The binder covers a largely helical surface of a bacterial DUF2971 domain-containing protein, taking in the start of the target's chain and two helices farther along. This surface mixes nonpolar side chains with charged and polar ones. The binder is an 83-residue miniprotein with three helices.

Target sequence: MLVSREFKPKRDELIYHYCSAETFHAICTYKAIRFSDLFSMNDFLEIHWGYSIWEKAANEIIKDVGESFLDQIDKIISTTGIRTSTLASCFSLKPDVLSQWRSYTNDGHGYCIGFKAQDIIQLPVRPLKVLYNENKQIKETVAILRAIFETEDNDNNQEKYGKNFFHACAMLAVDLAAFKNPAFVEEMEIRLLHLLNFEQSNKFLRLKDIGGTSFGEEVEGEQVKFRMANSLPVPYIDINFTNKGKVNPIKEVYIGPKNDSRTTAISVFLETMDVGNVNVIKSKASYR

Starting binder sequence: YDFLRRKDEFVFTYSFKAIYYLAAAYEKENEELIKLPREVNSALLELAKLDDEEEIKEKEKYIKKLFKKAEKLIEKEIEKEEQ

Predicted structure:
Amino acid sequence: MLVSREFKPKRDELIYHYCSAETFHAICTYKAIRFSDLFSMNDFLEIHWGYSIWEKAANEIIKDVGESFLDQIDKIISTTGIRTSTLASCFSLKPDVLSQWRSYTNDGHGYCIGFKAQDIIQLPVRPLKVLYNENKQIKETVAILRAIFETEDNDNNQEKYGKNFFHACAMLAVDLAAFKNPAFVEEMEIRLLHLLNFEQSNKFLRLKDIGGTSFGEEVEGEQVKFRMANSLPVPYIDINFTNKGKVNPIKEVYIGPKNDSRTTAISVFLETMDVGNVNVIKSKASYR
Amino acid sequence: YDFLRRKDEFVFTYSFKAIYYLAAAYEKENEELIKLPREVNSALLELAKLDDEEEIKEKEKYIKKLFKKAEKLIEKEIEKEEQ
């Protein structure tokens, strides 16, 4: 993950999660954010876009690093099982955006939840800004490739194409998945990443969440669960965001433009679920 | 044995971080910024060869100092461009 793409929120900055009414109810009831398989969240065109950026970057640097080096990376990017080990939860920097209402809230019938970003990034997550500028996407990819090559080309490196190389290429695959077509720039997406571990099991491997740091303290991992995405079981976890009830990161709730709920009813629900002190706002977006 | 395992984990962690800070320096196309991540990488290669616990501790402290310096300079450069 490039340092320039790390999300560092300002003091009172909010990040927004657009969701269905059912998901809104679940979030407020269980006080947890769902992290789902990163690559199941991207559609076909988004996966194709990231790979095209890789190809363009590779073509720029091939004379400097050589085809053999790039072929090794391509094998990891295109064929790795990283998709089942990388979970994400997606947010936006902007509330009340019509395209987000259409895409993520059952066509405007859901909600948009504003979280205090400085609380949310204290969860066991790595916050990443999604990049929409194509030239910057290519430039960043070339820079990563050059750094990986220099590190691998060092004659003192004892293990050619070893563990460090594999991990750097795996993270490049995650970075490429966070490049989007400039046409989607109004999403202003922030991704929170959470990696699962593979551990030895009876005859093969199993996924496990080993936890991480939550509000400065180490926490145990969550139970890894699966849901069906077409014919494939994909992993997810739910992470509680309250720090054992000590904080409430939810600061705003937007009611969707096609959602007829009254602000007073939503406020009563939130107060009853101990999610108080929330500004409840009716969407101003105009559906046609 | 535990200190050798800890050394290996340190080398892995800092090698990974150094790759991405080197990439950030390349993105800025600033040769002075590139020098510090390279120094970290060189020090990590030396650390990987050490077997004495006290030498390992001293090298790790040195590497942390170099990395913090590199981190500050590169992040400062990134912040200037975002302004």

All structures and all effects of sequence changes described here come from computation, not measurement. Each candidate is made from, and compared with, the best design so far, called the reference.

Q: Is Leu45Asn predicted to render the binder less effective at binding the target?

A: No, more effective, and it becomes the reference. In the binder's second helix, Leu45 rests against target Asn156, whereas Asn45 just grazes Asn154. A small amide may suit this polar stretch better than a hydrocarbon, though such faint contact does not explain the gain.

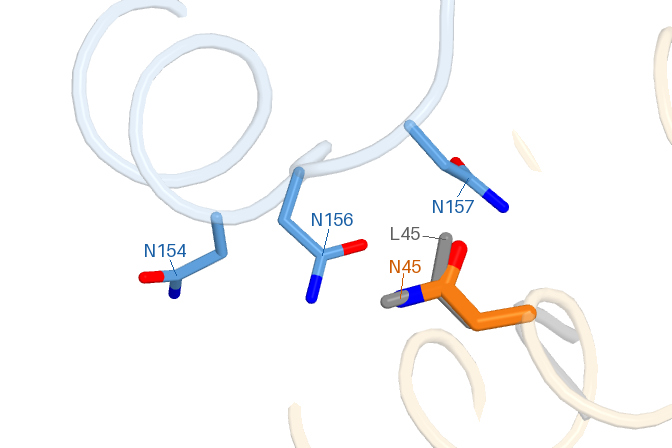
Leu45Asn beside target Asn154, Asn156 and Asn157, with the old side chain gray, the new one orange and target residues blue. In every panel, a dashed line is a polar contact in that particular model; the text goes by what most predictions agree on, which may be fewer bonds.

Q: Might Arg38Phe make this a weaker binder in the model?

A: Yes, much weaker. Arg38, also in the second helix, forms a salt bridge with target Glu150. The uncharged ring cannot replace it and only brushes Glu150 and Asn154. Binder Tyr26 loses its hydrogen bond to Glu150 as well, and added packing along the first helix evidently does not compensate.

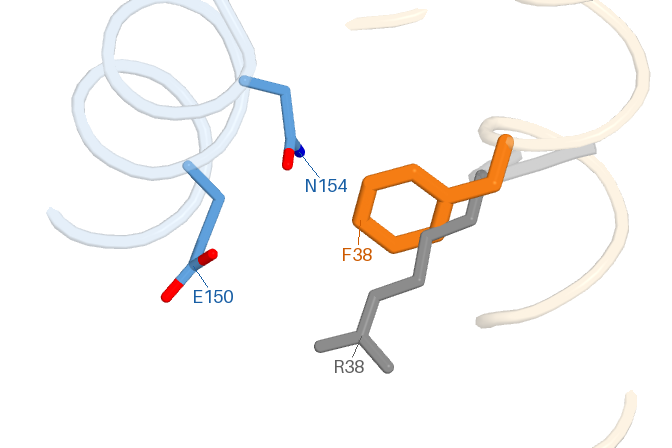
Arg38Phe with target Glu150 and Asn154.

Q: Does Tyr26Asp reduce the binder's predicted affinity?

A: Yes, it seems to fall sharply. Tyr26, in the first helix, lies across target Ala143, Arg146 and Ala147 and hydrogen-bonds to Glu150. With aspartate, the binder cannot be placed reliably. Losing the broad ring probably matters, and a negative charge near Glu150 may add to the cost.

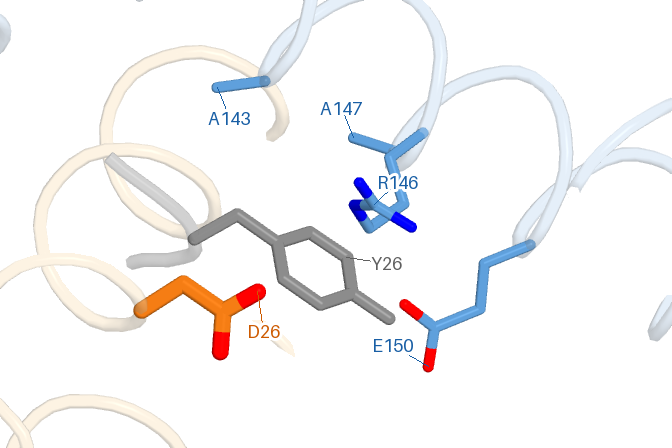
Tyr26Asp with target Ala143, Arg146, Ala147 and Glu150.

Q: Is Glu75Ile worth synthesizing if my goal is tighter binding?

A: Probably not; predicted binding looks about the same, and the reference stands. Glu75, in the third helix, forms a salt bridge with target Lys8, while isoleucine has only glancing contact with Val3 and Lys8. That bridge appears to contribute little.

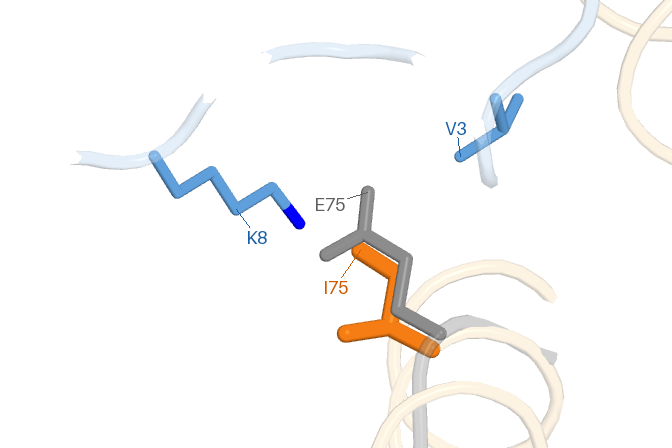
Glu75Ile with target Val3 and Lys8.

Q: Is Arg38Lys expected to make the binder less effective?

A: Yes, less effective. Lysine keeps the positive charge but hardly reaches target Glu150, and the salt bridge disappears. Charge alone seems insufficient: arginine's longer reach and forked tip, which donates several hydrogen bonds, probably count too.

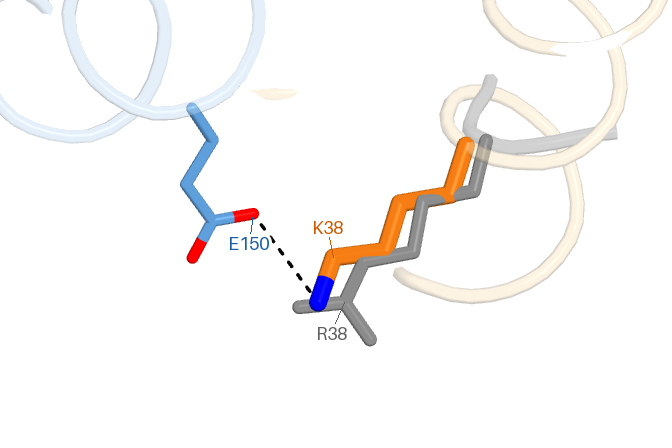
Arg38Lys with target Glu150.

Q: Could you tell me whether Glu29Lys weakens the modelled binding?

A: Yes, it gives a weaker binder. Glu29, in a binder loop, lightly touches target Lys139, whereas Lys29 makes no lasting contact. Elsewhere, binder Glu82 loses its salt bridge to target Lys129. Putting a positive charge near Lys139 may be unfavorable, although the original contact is too faint to settle the cause.

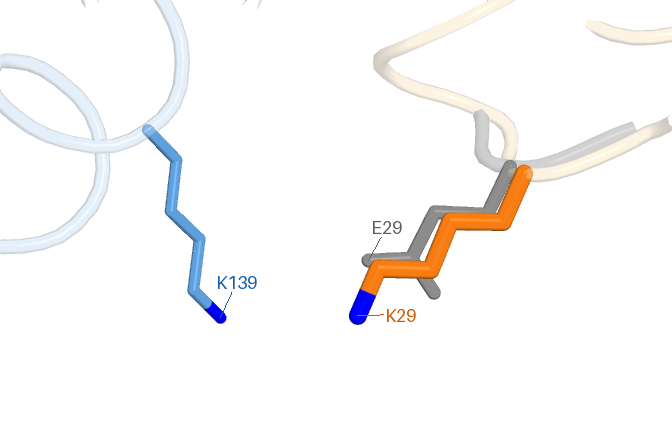
Glu29Lys with target Lys139.

Q: Does Tyr20Glu/Ala23Gln/Glu27Lys/Lys49Val lower the computed affinity?

A: Yes, it seems to drop greatly, and no dependable binding arrangement emerges. In the reference, Tyr20 covers target Met1, Leu2 and Met171, and Ala23 sits against Ile144. Glu27 meets Lys139 and Glu140, while Lys49 touches Asn157. Pushing a charge and a larger polar group onto nonpolar surface is a plausible cause, but the four effects cannot be separated.

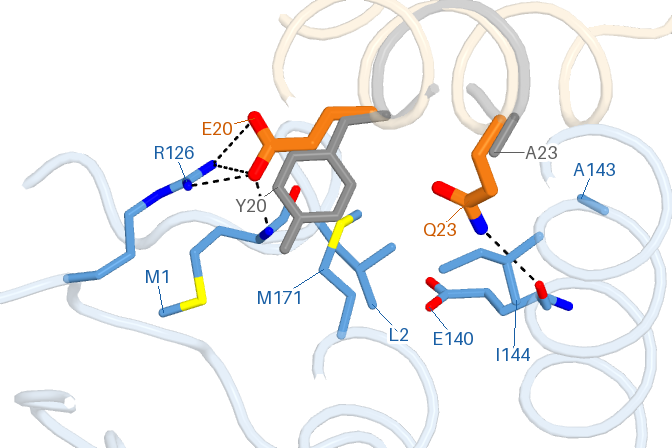
Tyr20Glu and Ala23Gln with target residues including Met1, Leu2, Ile144 and Met171.

Q: Would Tyr26Asn be worth making for tighter binding?

A: No, it is predicted to bind far worse. The ring over target Ala143, Arg146 and Ala147 is gone, and the binder's placement again becomes uncertain. Since neutral asparagine fares as aspartate does, the lost ring is a likelier shared explanation than charge.

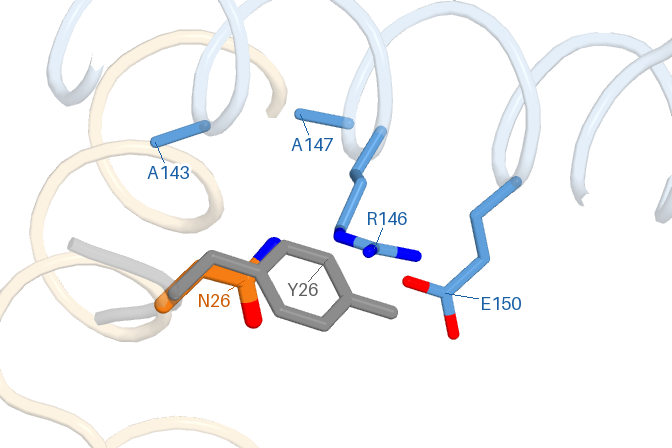
Tyr26Asn with target Ala143, Arg146, Ala147 and Glu150.

Q: Does Phe16His/Leu22Gln/Ile78Leu/Glu82Asn leave the binder less effective in the prediction?

A: Yes, far less effective, with no trustworthy model of the complex. In the reference, Phe16 nestles against target His167, Ala168 and Met171, and Leu22 against Ala147 and Glu150. Ile78 covers Val3 and Ser4, and Glu82 pairs with Lys129. Making two nonpolar contacts of the first helix more polar could be costly, but no single substitution can be blamed.

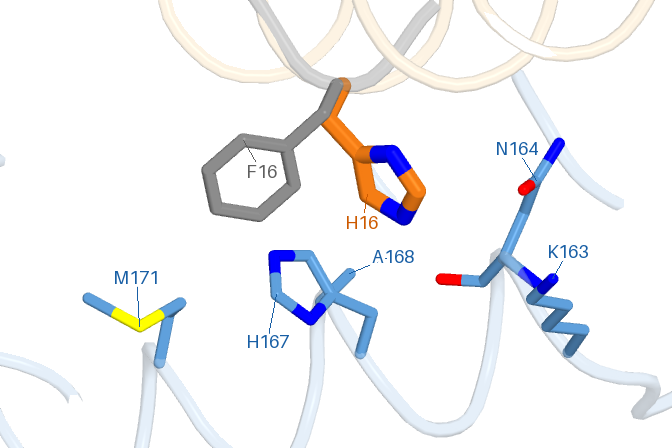
Phe16His, laid onto the earlier design's pose, with target residues including His167, Ala168 and Met171.

Q: I wonder whether Arg38His is predicted to make a weaker binder.

A: Yes, a weaker one. Histidine hydrogen-bonds to target Glu150, but it is shorter than arginine and usually uncharged. That bond appears to be an incomplete substitute for the salt bridge.

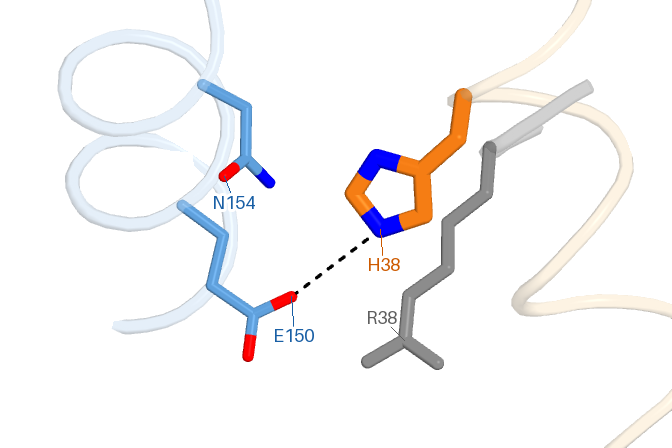
Arg38His with target Glu150 and Asn154.

Q: Does Ala23Arg/Glu29Tyr/Ile78Gln/Glu79Asp reduce the expected affinity?

A: Yes, apparently by a wide margin, and the binder finds no convincing position. In the reference, Ala23 fits against target Ile144 and Ile78 against Val3 and Ser4, while Glu29 and Glu79 only skim Lys139 and Lys8, respectively. Arginine may be too bulky for alanine's place, and glutamine may suit Val3 poorly, but neither is tested alone.

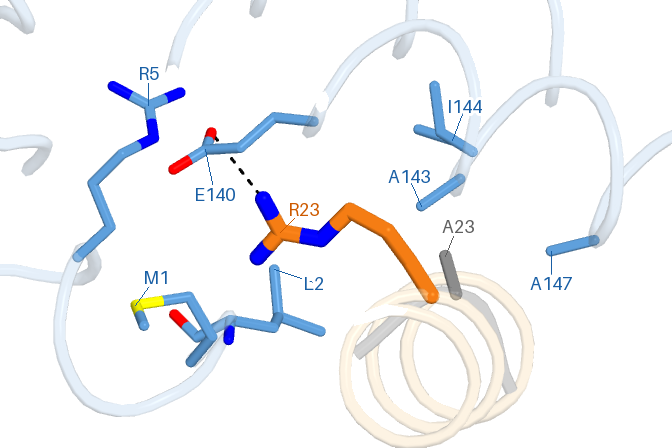
Ala23Arg with target residues including Glu140, Ala143, Ile144 and Ala147.

Q: If I want tighter binding, should I synthesize Arg38Trp?

A: No, the prediction is that it binds worse. Tryptophan lies against target Glu150 and Asn154 but offers no charge to pair with the glutamate. Like phenylalanine, lysine and histidine here, it loses both the salt bridge and binder Leu22's packing against Glu150, which suggests that bulk cannot replace arginine's pairing.

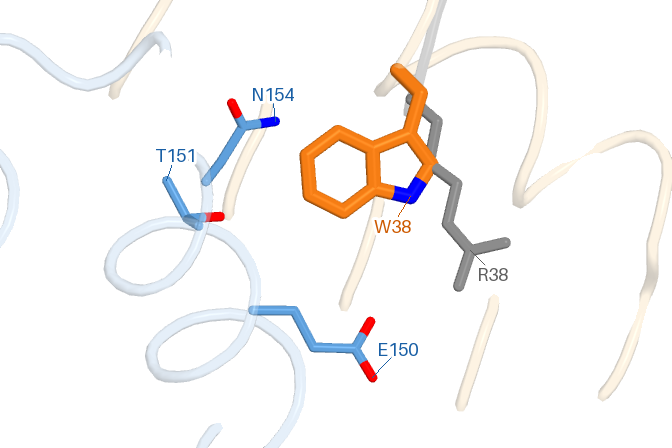
Arg38Trp with target Glu150, Thr151 and Asn154.

Q: Is Tyr26Phe predicted to render the binder less effective?

A: No, more effective, and it joins Asn45 in the new reference. Phenylalanine keeps the packing on target Ala143, Arg146 and Ala147 and gives up the hydrogen bond to Glu150. Together with the aspartate and asparagine results, this points to the ring as the useful part. The hydroxyl may cost more to strip of water than its bond repays.

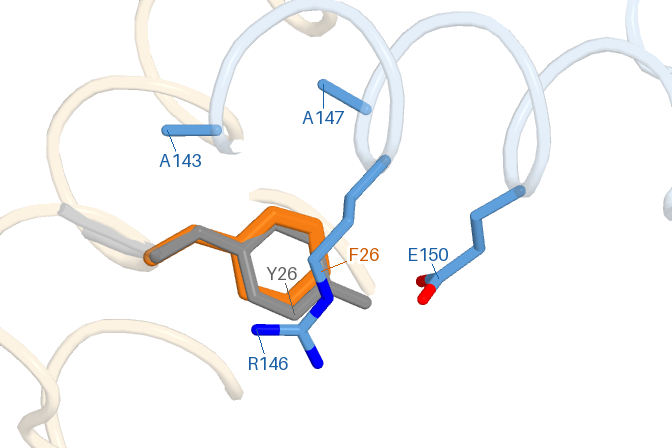
Tyr26Phe with target Ala143, Arg146, Ala147 and Glu150.

Q: Might Ser15Arg weaken binding in the model?

A: Not weaker; stronger, in fact, so Arg15 is carried forward. Ser15, in the first helix, scarcely meets target Asn164. Arginine extends along Thr151, Asp155 and Asn164 and forms a salt bridge with Asp155, while binder Phe12 gains a backbone hydrogen bond with Asn164. The long, charged side chain probably helps by reaching surface that serine leaves unused.

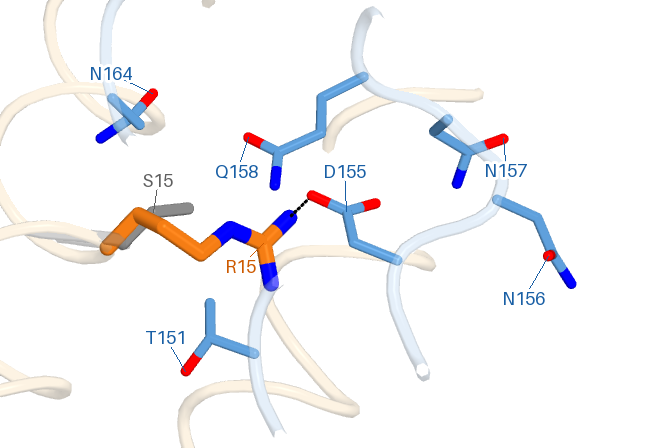
Ser15Arg with target residues including Thr151, Asp155 and Asn164.

Q: Does Tyr1Ser/Lys28Val/Lys49Asn/Ile78Val reduce the predicted affinity?

A: No, it seems to increase, and all four substitutions are kept. Binder position 1 makes no stable contact either way. Val28 packs against target Met1, where Lys28 had no steady partner, and Val78 covers Met1 and Val3 instead of Val3 and Ser4. Asn49 turns a faint touch on Asn157 into a hydrogen bond. Nonpolar cover for Met1 and the new bond could both help, but the credit belongs to the set.

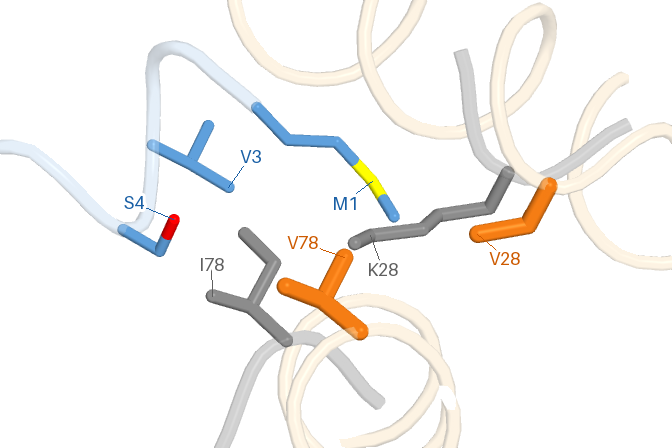
Ile78Val and Lys28Val with target Met1, Val3 and Ser4.

The best design overall carries Tyr1Ser/Ser15Arg/Tyr26Phe/Lys28Val/Leu45Asn/Lys49Asn/Ile78Val. It is predicted to bind far better than the starting design, with a confidently modelled interface.

Final binder sequence: SDFLRRKDEFVFTYRFKAIYYLAAAFEVENEELIKLPREVNSALNELANLDDEEEIKEKEKYIKKLFKKAEKLIEKEVEKEEQ

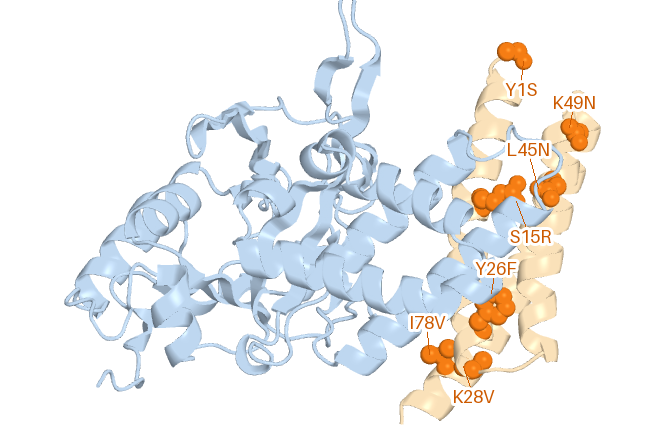
The final complex, with the target pale blue, the binder pale orange and side chains that differ from the start as orange spheres.

The predictions favor a largely nonpolar face on the binder's first helix. Phe16 and Tyr20 cover target Met171, Leu22 meets Ala147, and little Ala23 fits against Ala143 and Ile144, though these positions are changed only in groups. The evidence is more direct at binder position 26, which favors an aromatic ring over target Arg146 and Ala147, preferably without a hydroxyl. Binder Tyr21, Ala24, Val28 and Val78 add nonpolar cover for target Met1 and Val3.

Around this face, the predictions favor particular polar side chains. Binder position 38 wants arginine for its salt bridge to target Glu150. Position 15 prefers arginine to serine, although the final model retains its packing on Thr151 without a clear bridge to Asp155. Binder Asn45 and Asn49 make hydrogen bonds around target Asn154 and Asn157, while position 75 tolerates losing its charge. The changes to avoid, on these predictions, are replacing Arg38, putting a small polar residue at 26 or lysine at 29, and combining substitutions that bring polar or charged groups into the first helix's nonpolar contacts.